The target was a cytochrome c domain-containing protein from the FCB group.

Target sequence: MFVNLARNWFVVCLVALTTCGCTASPGRKVYIESGCARCHGGGLSGTQMGPPLKDLQQNWGKDQLLKFLKSPNGYKKQNERLQRIAARFRVPMPAFSMDDTSRGRLADYLLEQSK

Starting nanobody, numbered sequentially along the chain: EVQLVESGGGLVQAGGSLRLSCVASGIGANLDFMAWYRQPPGNERDWVATIFNSLTAYADSVKGRFTVSRDNAKNTLYLQMNSLEPEDTATYYCWDYDRQIWGQGTLVTVSS

Folding the sequences together gives this model.
Amino acid sequence: MFVNLARNWFVVCLVALTTCGCTASPGRKVYIESGCARCHGGGLSGTQMGPPLKDLQQNWGKDQLLKFLKSPNGYKKQNERLQRIAARFRVPMPAFSMDDTSRGRLADYLLEQSK
Amino acid sequence: EVQLVESGGGLVQAGGSLRLSCVASGIGANLDFMAWYRQPPGNERDWVATIFNSLTAYADSVKGRFTVSRDNAKNTLYLQMNSLEPEDTATYYCWDYDRQIWGQGTLVTVSS
Repeated sequence: MFVNLARNWFVVCLVALTTCGCTASPGRKVYIESGCARCHGGGLSGTQMGPPLKDLQQNWGKDQLLKFLKSPNGYKKQNERLQRIAARFRVPMPAFSMDDTSRGRLADYLLEQSK
Repeated sequence: EVQLVESGGGLVQAGGSLRLSCVASGIGANLDFMAWYRQPPGNERDWVATIFNSLTAYADSVKGRFTVSRDNAKNTLYLQMNSLEPEDTATYYCWDYDRQIWGQGTLVTVSS
């Protein structure tokens, strides 16, 4: 009895989330599913493990951001600004594998949402 | 409170294999978000592999040769290292992202 009511509420909540204006963009889906939010925050505000992602368009074009996302630690080695930011954190950013389409969606999301 | 202890390092010939273990102990220990790092002699600590829930990620230099995995029942993180090269010589550390702690490290030496 109580289990069925709880299951029904879960089903209703899941359907409501997928059918209302709360549906995540493709880029936000990549951001969450690839673990970016665990370090950068669900609202891009940062955590003790990674910096906030604010006004990225001031330092990033899309092509540069795509290169960074593909090889963050390699790209950082040649960028003094990124080295100074990274020095505030205990470990480097992991580079989870993703296809080029997902990387493009992620980059678009980051450039737009960080504004 | 949570402690990480690596083991399984040793001397191995080039082309050989080793499996490293990292046992997490203490109240609140879990393996949801873990990594392996390595520090070659006289160098900085380099990222090797990360496991986040069902996702894995590898440094380019180890991709295809190393596999990270875990056994939650034993609170143990593993690194299977195959086709070892002398450049893999390092002290290997496990890292817990959520608790921000290192293990003590285990030395791997790969002879040519």

Nothing was measured in a lab: every structure was computed, and every effect was judged from the predicted interface.

## L55S

We began in the binder's CDR2, where L55 rested against the target's S34 and F96. What L55S produced was weaker predicted binding. No reliable pose emerged, but serine was probably too small to cover the aromatic ring as leucine had.

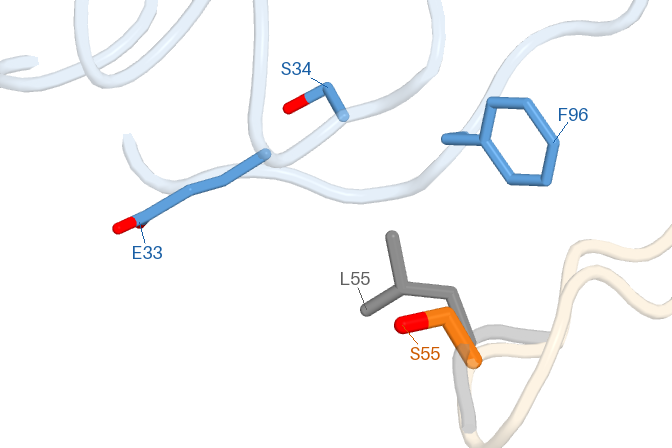
L55S laid onto the parent's pose near target S34 and F96, with the old side chain gray, the new one orange and target residues blue. Dashes in these pictures mark polar contacts in a single prediction; the text follows the consensus of the predictions, so the two can differ.

## F52Y

Nearby, F52 lay against the target's S34, G35, R38 and F96. Variant F52Y was predicted to bind about as well as the parent sequence. Tyrosine kept all four partners, suggesting that the ring mattered and the hydroxyl was simply tolerated. We kept phenylalanine.

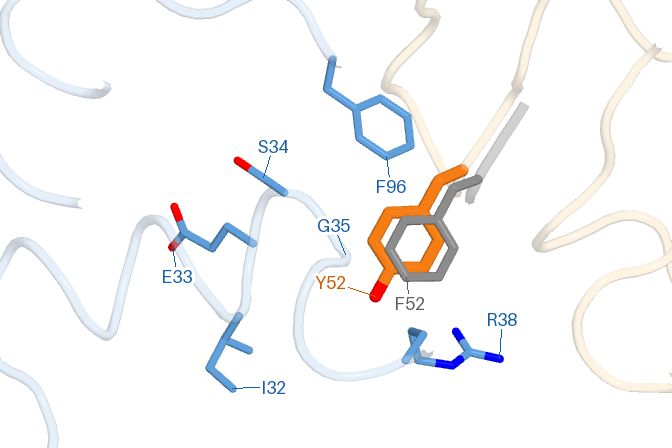
F52Y beside target S34, G35, R38 and F96.

## A57G

Also in CDR2, A57 pressed its methyl group against the target's F96. With A57G, the modelled association seemed to improve. Glycine only grazed target A95 and F96, while the binder's framework Y37 gained a hydrogen bond to the backbone of target P92. Removing the methyl may have let the two surfaces settle together. This became the parent sequence.

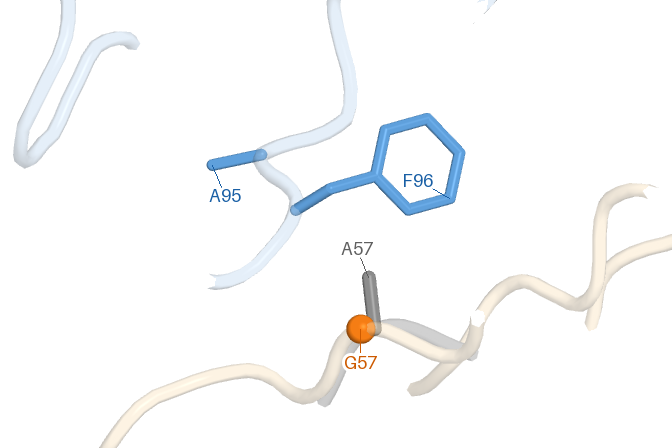
A57G beside target A95 and F96.

## T50K

T50, another CDR2 residue, also leaned on the target's F96. What T50K produced was much weaker predicted binding, with no dependable pose. A long, charged lysine presumably could not fit into this close, nonpolar contact.

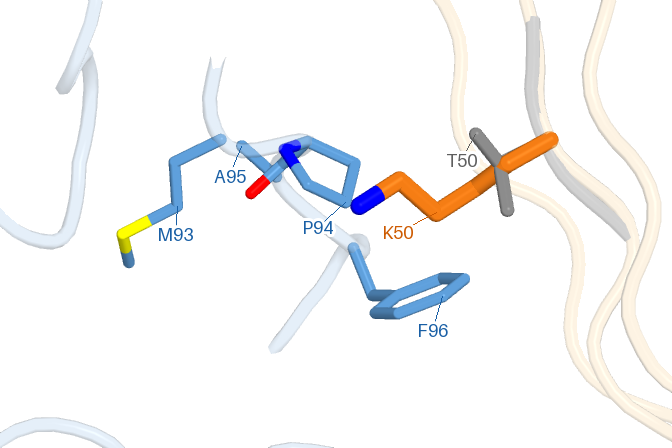
T50K laid onto the parent's pose near target P94 and F96.

## L55H

In the current parent, L55 only brushed the target's E33, S34 and F96. Variant L55H behaved, in the prediction, much like its parent. Histidine donated a hydrogen bond to the backbone of target E33, perhaps making up for leucine's nonpolar surface. Leucine stayed.

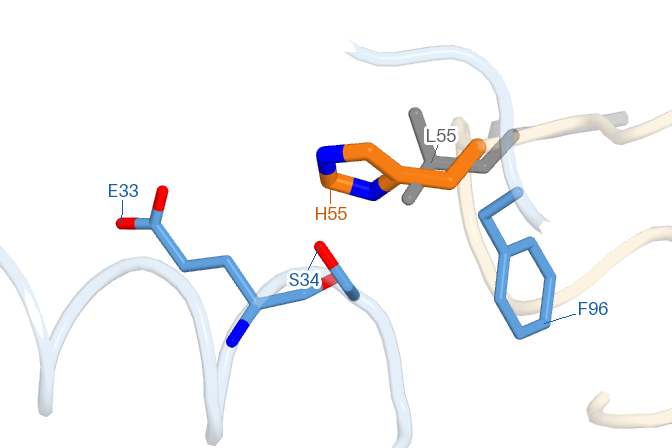
L55H beside target E33, S34 and F96.

## F33Y

Over in CDR1, F33 lay against the target's R38. With F33Y, the predicted association seemed to deteriorate. Tyrosine still met R38, but the binder's F52 lost contact with target S34, so the hydroxyl may have nudged the neighboring loop out of place.

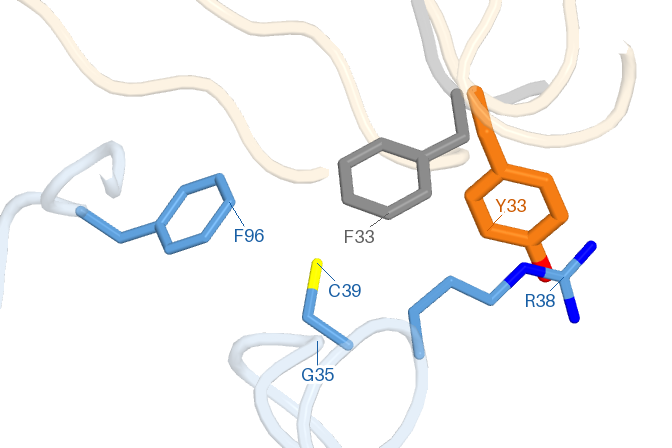
F33Y near target R38, C39 and F96.

## Y97D

In CDR3, Y97 rested on the target's M49. What Y97D produced was far weaker predicted binding, and the pose became uncertain. A short, charged aspartate was likely a poor substitute for an aromatic ring against methionine.

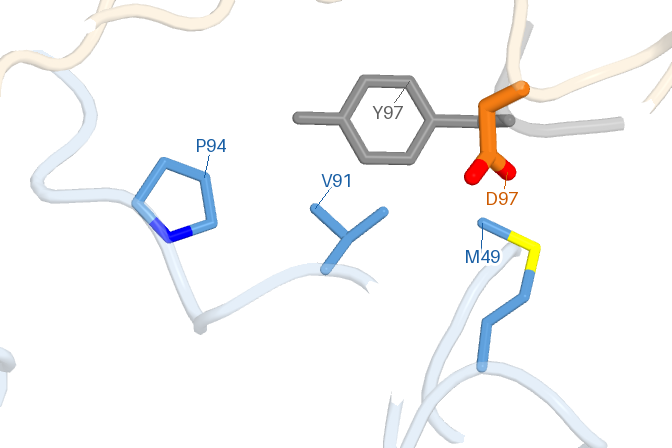
Y97D near target M49, V91 and P94.

## G57T

Back in CDR2, G57 skimmed the target's A95 and F96. Variant G57T behaved as a compromised binder in the prediction. Threonine reached F96, but the binder's T50 and F52 both lost their hold on it. The added side chain apparently acted as a wedge, making a contact at its neighbors' expense.

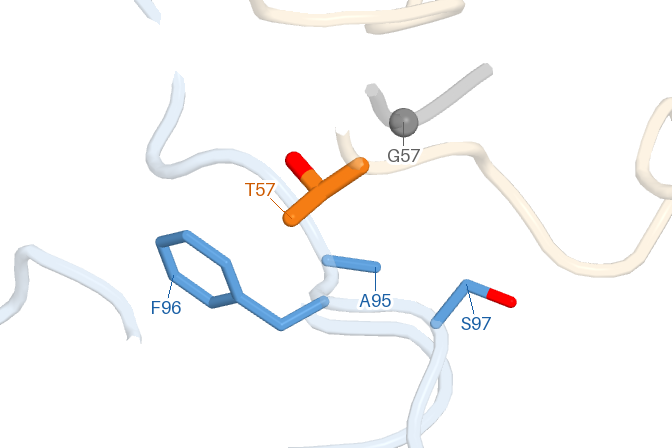
G57T beside target A95, F96 and S97.

## T50S

Next came a swap removing just a methyl from T50, which sat against the target's F96. With T50S, the computed association seemed to improve. Serine kept that contact, the binder's F33 now reached F96 too, and framework D60 formed a hydrogen bond with target S71. Less bulk probably let F96 nestle deeper. The parent sequence became A57G/T50S.

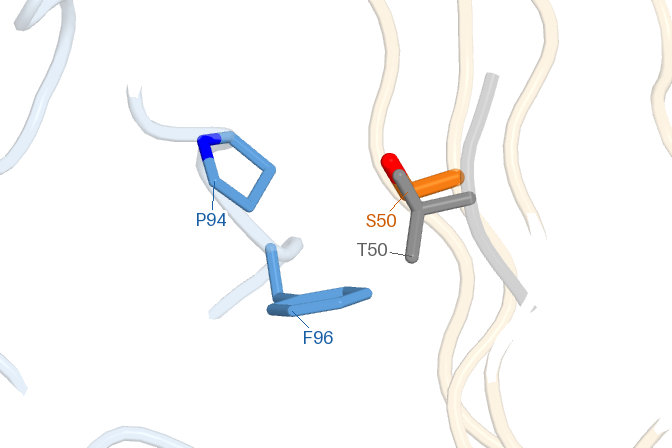
T50S beside target P94 and F96.

## D98Y

D98, in CDR3, formed a salt bridge with the target's R38. What D98Y produced was a steep drop in predicted binding. There was no trustworthy pose to inspect, but neutral tyrosine could not pair charges with arginine, and its bulk may have added to the cost.

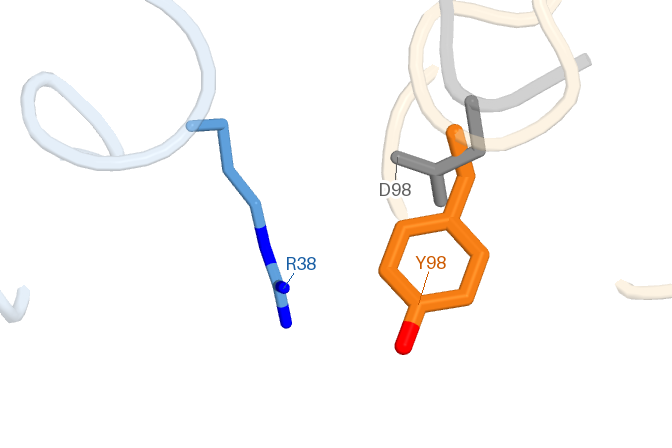
D98Y near target R38.

## N53T/L55I/G57S

These swaps all fell in CDR2. N53 had no consistent partner, L55 contacted the target's S34 and F96, and G57 grazed target A95, F96 and S97. The variant was predicted to be a badly compromised binder and gave no reliable pose. Crowding at 57 or a changed shape at 55 was plausible, but the effects could not be separated.

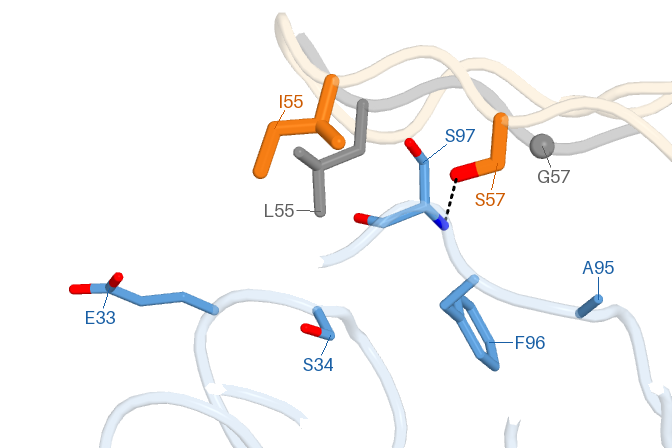
L55I and G57S near target S34, A95, F96 and S97.

## I51M/Y97L/D98W

In CDR2, I51 brushed the target's F96. In CDR3, Y97 now lay against target V91 and P94, and D98 paired with R38. With I51M/Y97L/D98W, the modelled association seemed to deteriorate sharply, leaving the pose unresolved. Losing the salt bridge was a likely contributor, as with D98Y, though the other swaps may also have mattered.

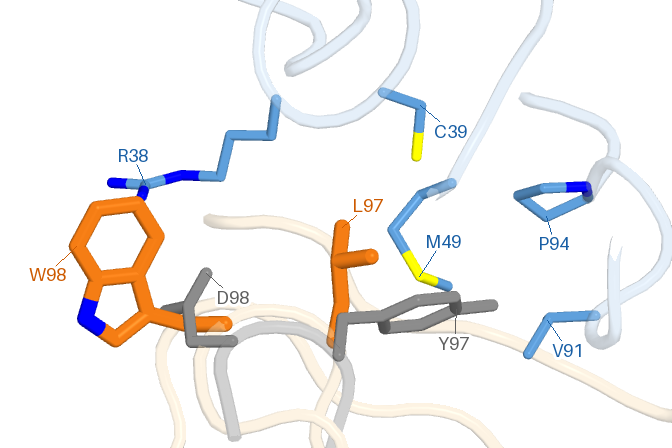
Y97L and D98W near target R38, M49, V91 and P94.

## L55V

We returned to L55 and its contacts with the target's S34 and F96. What L55V produced was much weaker predicted binding, without a convincing pose. Valine is nonpolar but shorter than leucine. Since serine had also fared poorly while histidine held level, reach seemed to count for more here than greasiness.

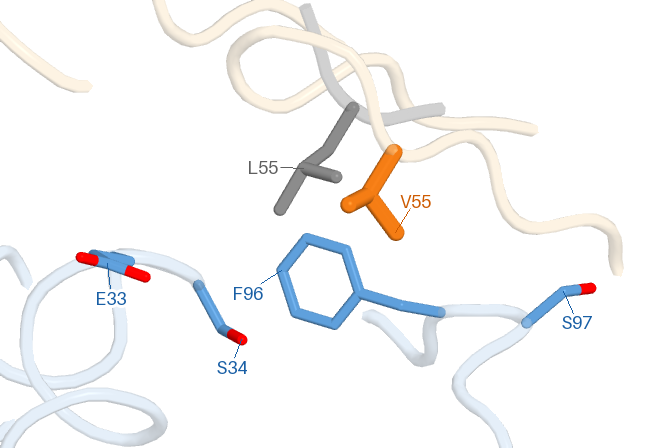
L55V near target E33, S34 and F96.

## F52Y/Y58I/Y97D

F52 spanned the target's S34, G35, R38 and F96, Y58 in CDR2 grazed target A95, and Y97 met target V91 and P94. This variant behaved as a severely compromised binder in the prediction, with no clear pose. Y97D was the main suspect, having been costly alone where F52Y had been neutral. The part played by Y58I remained unknown.

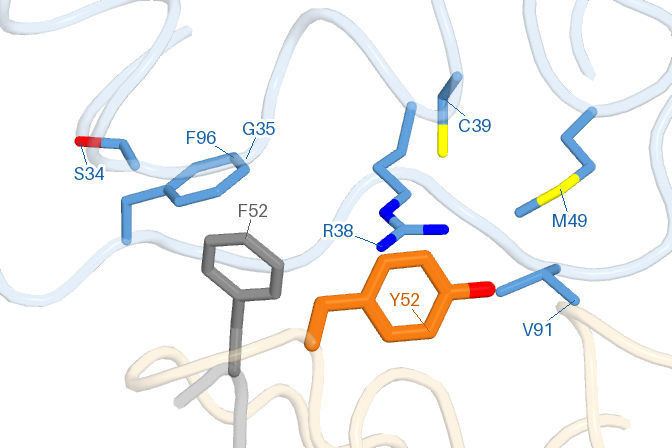
F52Y, from the combined variant, near target S34, G35, R38 and F96.

## L55V/T56I/G57D

Along this CDR2 stretch, L55 touched the target's S34 and F96, T56 made a backbone-to-backbone hydrogen bond with target S97, and G57 skimmed A95 through S97. With L55V/T56I/G57D, the predicted association seemed to deteriorate greatly.

The pose shifted. D57 met F96 and S97 and hydrogen-bonded to the S97 backbone, but V55 and I56 had no stable partners. The binder's F33 and S50 lost F96, and its F52 lost S34. This fitted the earlier trouble with valine at 55 and bulk at 57, without isolating either.

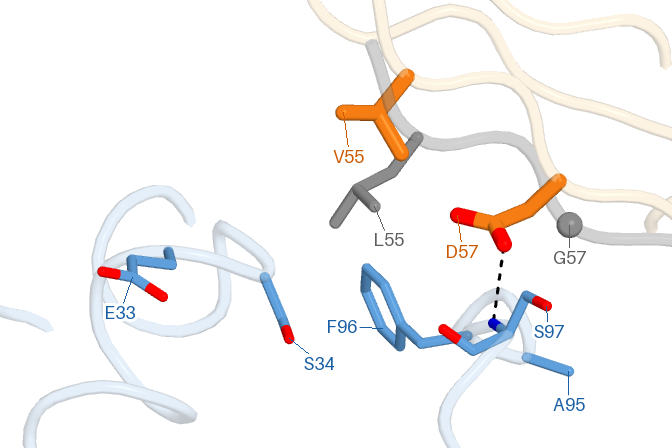
L55V and G57D near target S34, A95, F96 and S97.

## M34A/F52Y/N53R

Neither the binder's M34, in CDR1, nor N53 had a lasting contact with the target, while F52 lay on target S34, G35, R38 and F96. What M34A/F52Y/N53R produced was tighter predicted binding, and it became the parent sequence.

Y52 kept those partners and added a hydrogen bond to R38. A34 still made no steady contact, and R53 sat near R38, where like charges should repel. The hydrogen bond may have helped, but F52Y alone had been neutral in an earlier parent, so the contacts did not fully explain the gain.

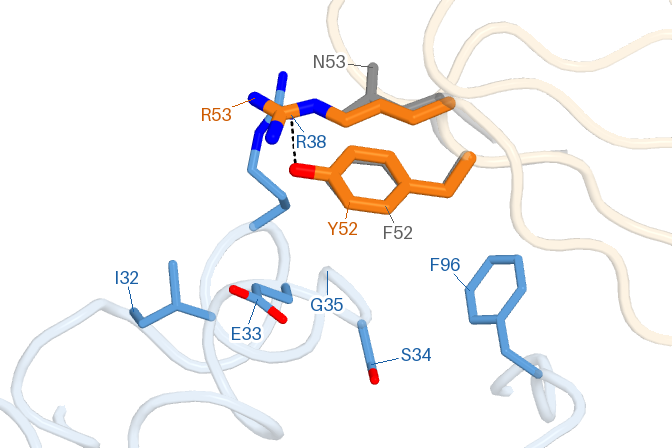
F52Y and N53R beside target S34, G35, R38 and F96.

## F33Y in the new parent

By now, F33 contacted both R38 and F96 of the target. Variant F33Y was predicted to be a poorer binder than this parent. Tyrosine kept both contacts, and the binder's D32 even gained a salt bridge with R38, so the contacts did not explain the loss. In both parents, the hydroxyl may have been awkward to accommodate.

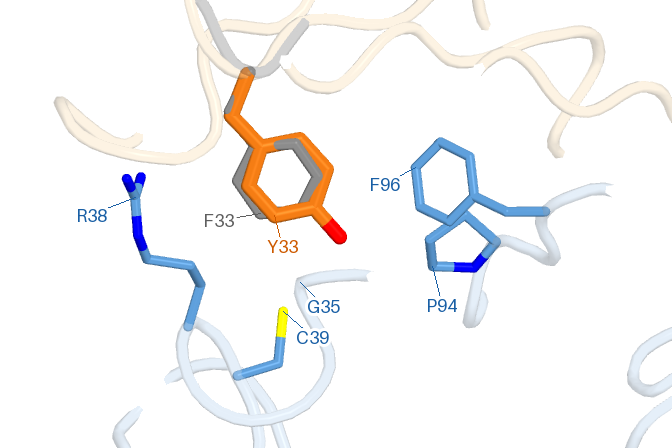
F33Y beside target R38 and F96.

## G57Y

G57 still lay lightly against the target's A95, F96 and S97. With G57Y, the computed association seemed to deteriorate severely. Tyrosine contacted target S34 and F96, but the binder's F33 and S50 lost F96, and Y52 lost its hydrogen bond to R38. Like threonine, the ring probably propped the surfaces apart.

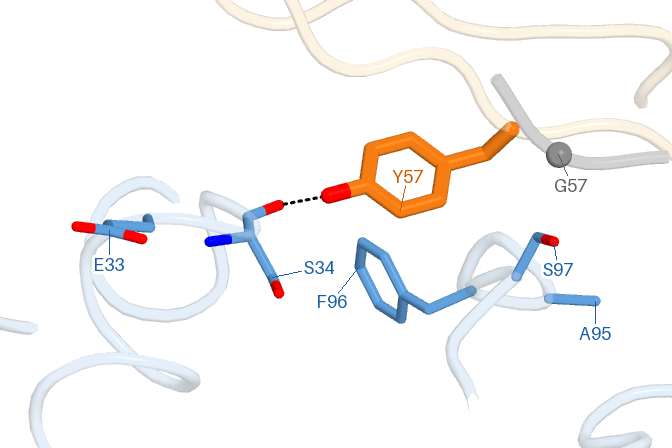
G57Y beside target S34, A95, F96 and S97.

## What the predictions favored

The best design was M34A/T50S/F52Y/N53R/A57G. Its predicted binding was far better than that of the starting nanobody, although its modelled interface was only moderately confident.

Final sequence: EVQLVESGGGLVQAGGSLRLSCVASGIGANLDFAAWYRQPPGNERDWVASIYRSLTGYADSVKGRFTVSRDNAKNTLYLQMNSLEPEDTATYYCWDYDRQIWGQGTLVTVSS

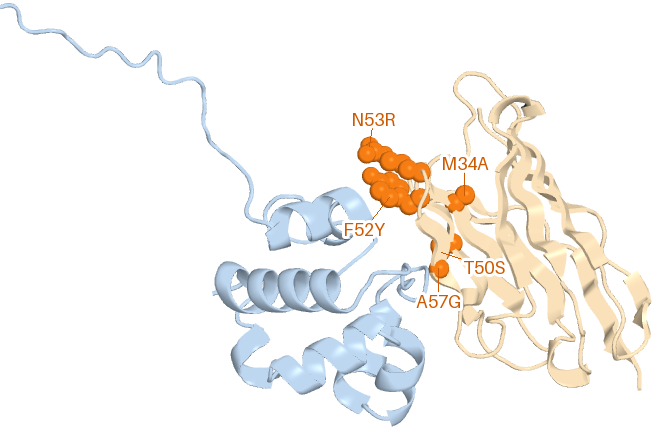
The final complex, with the target pale blue, the binder pale orange and the side chains that differ from the start as orange spheres.

Around the target's F96, the predictions favored making room: glycine at binder position 57 and serine at 50, surrounded by F33, an aromatic ring at 52 and a side chain with leucine's reach at 55. At the target's R38, they favored the acidic D98, alongside the rings at 33 and 52. A34 and R53 belonged to a favorable combination, but neither was tested alone.

Toward the target's M49 and its R90 to A95 loop, the predictions favored keeping Y97. The binder's Y37, W47, W95, Q100 and W102 also lined that surface, and T56 and D60 supplied hydrogen bonds to target S97 and S71, though none of these was varied on its own.

The predictions argued against bulk at 57, lysine at 50, short side chains at 55, a hydroxyl on the ring at 33, aspartate at 97 and giving up the acid at 98.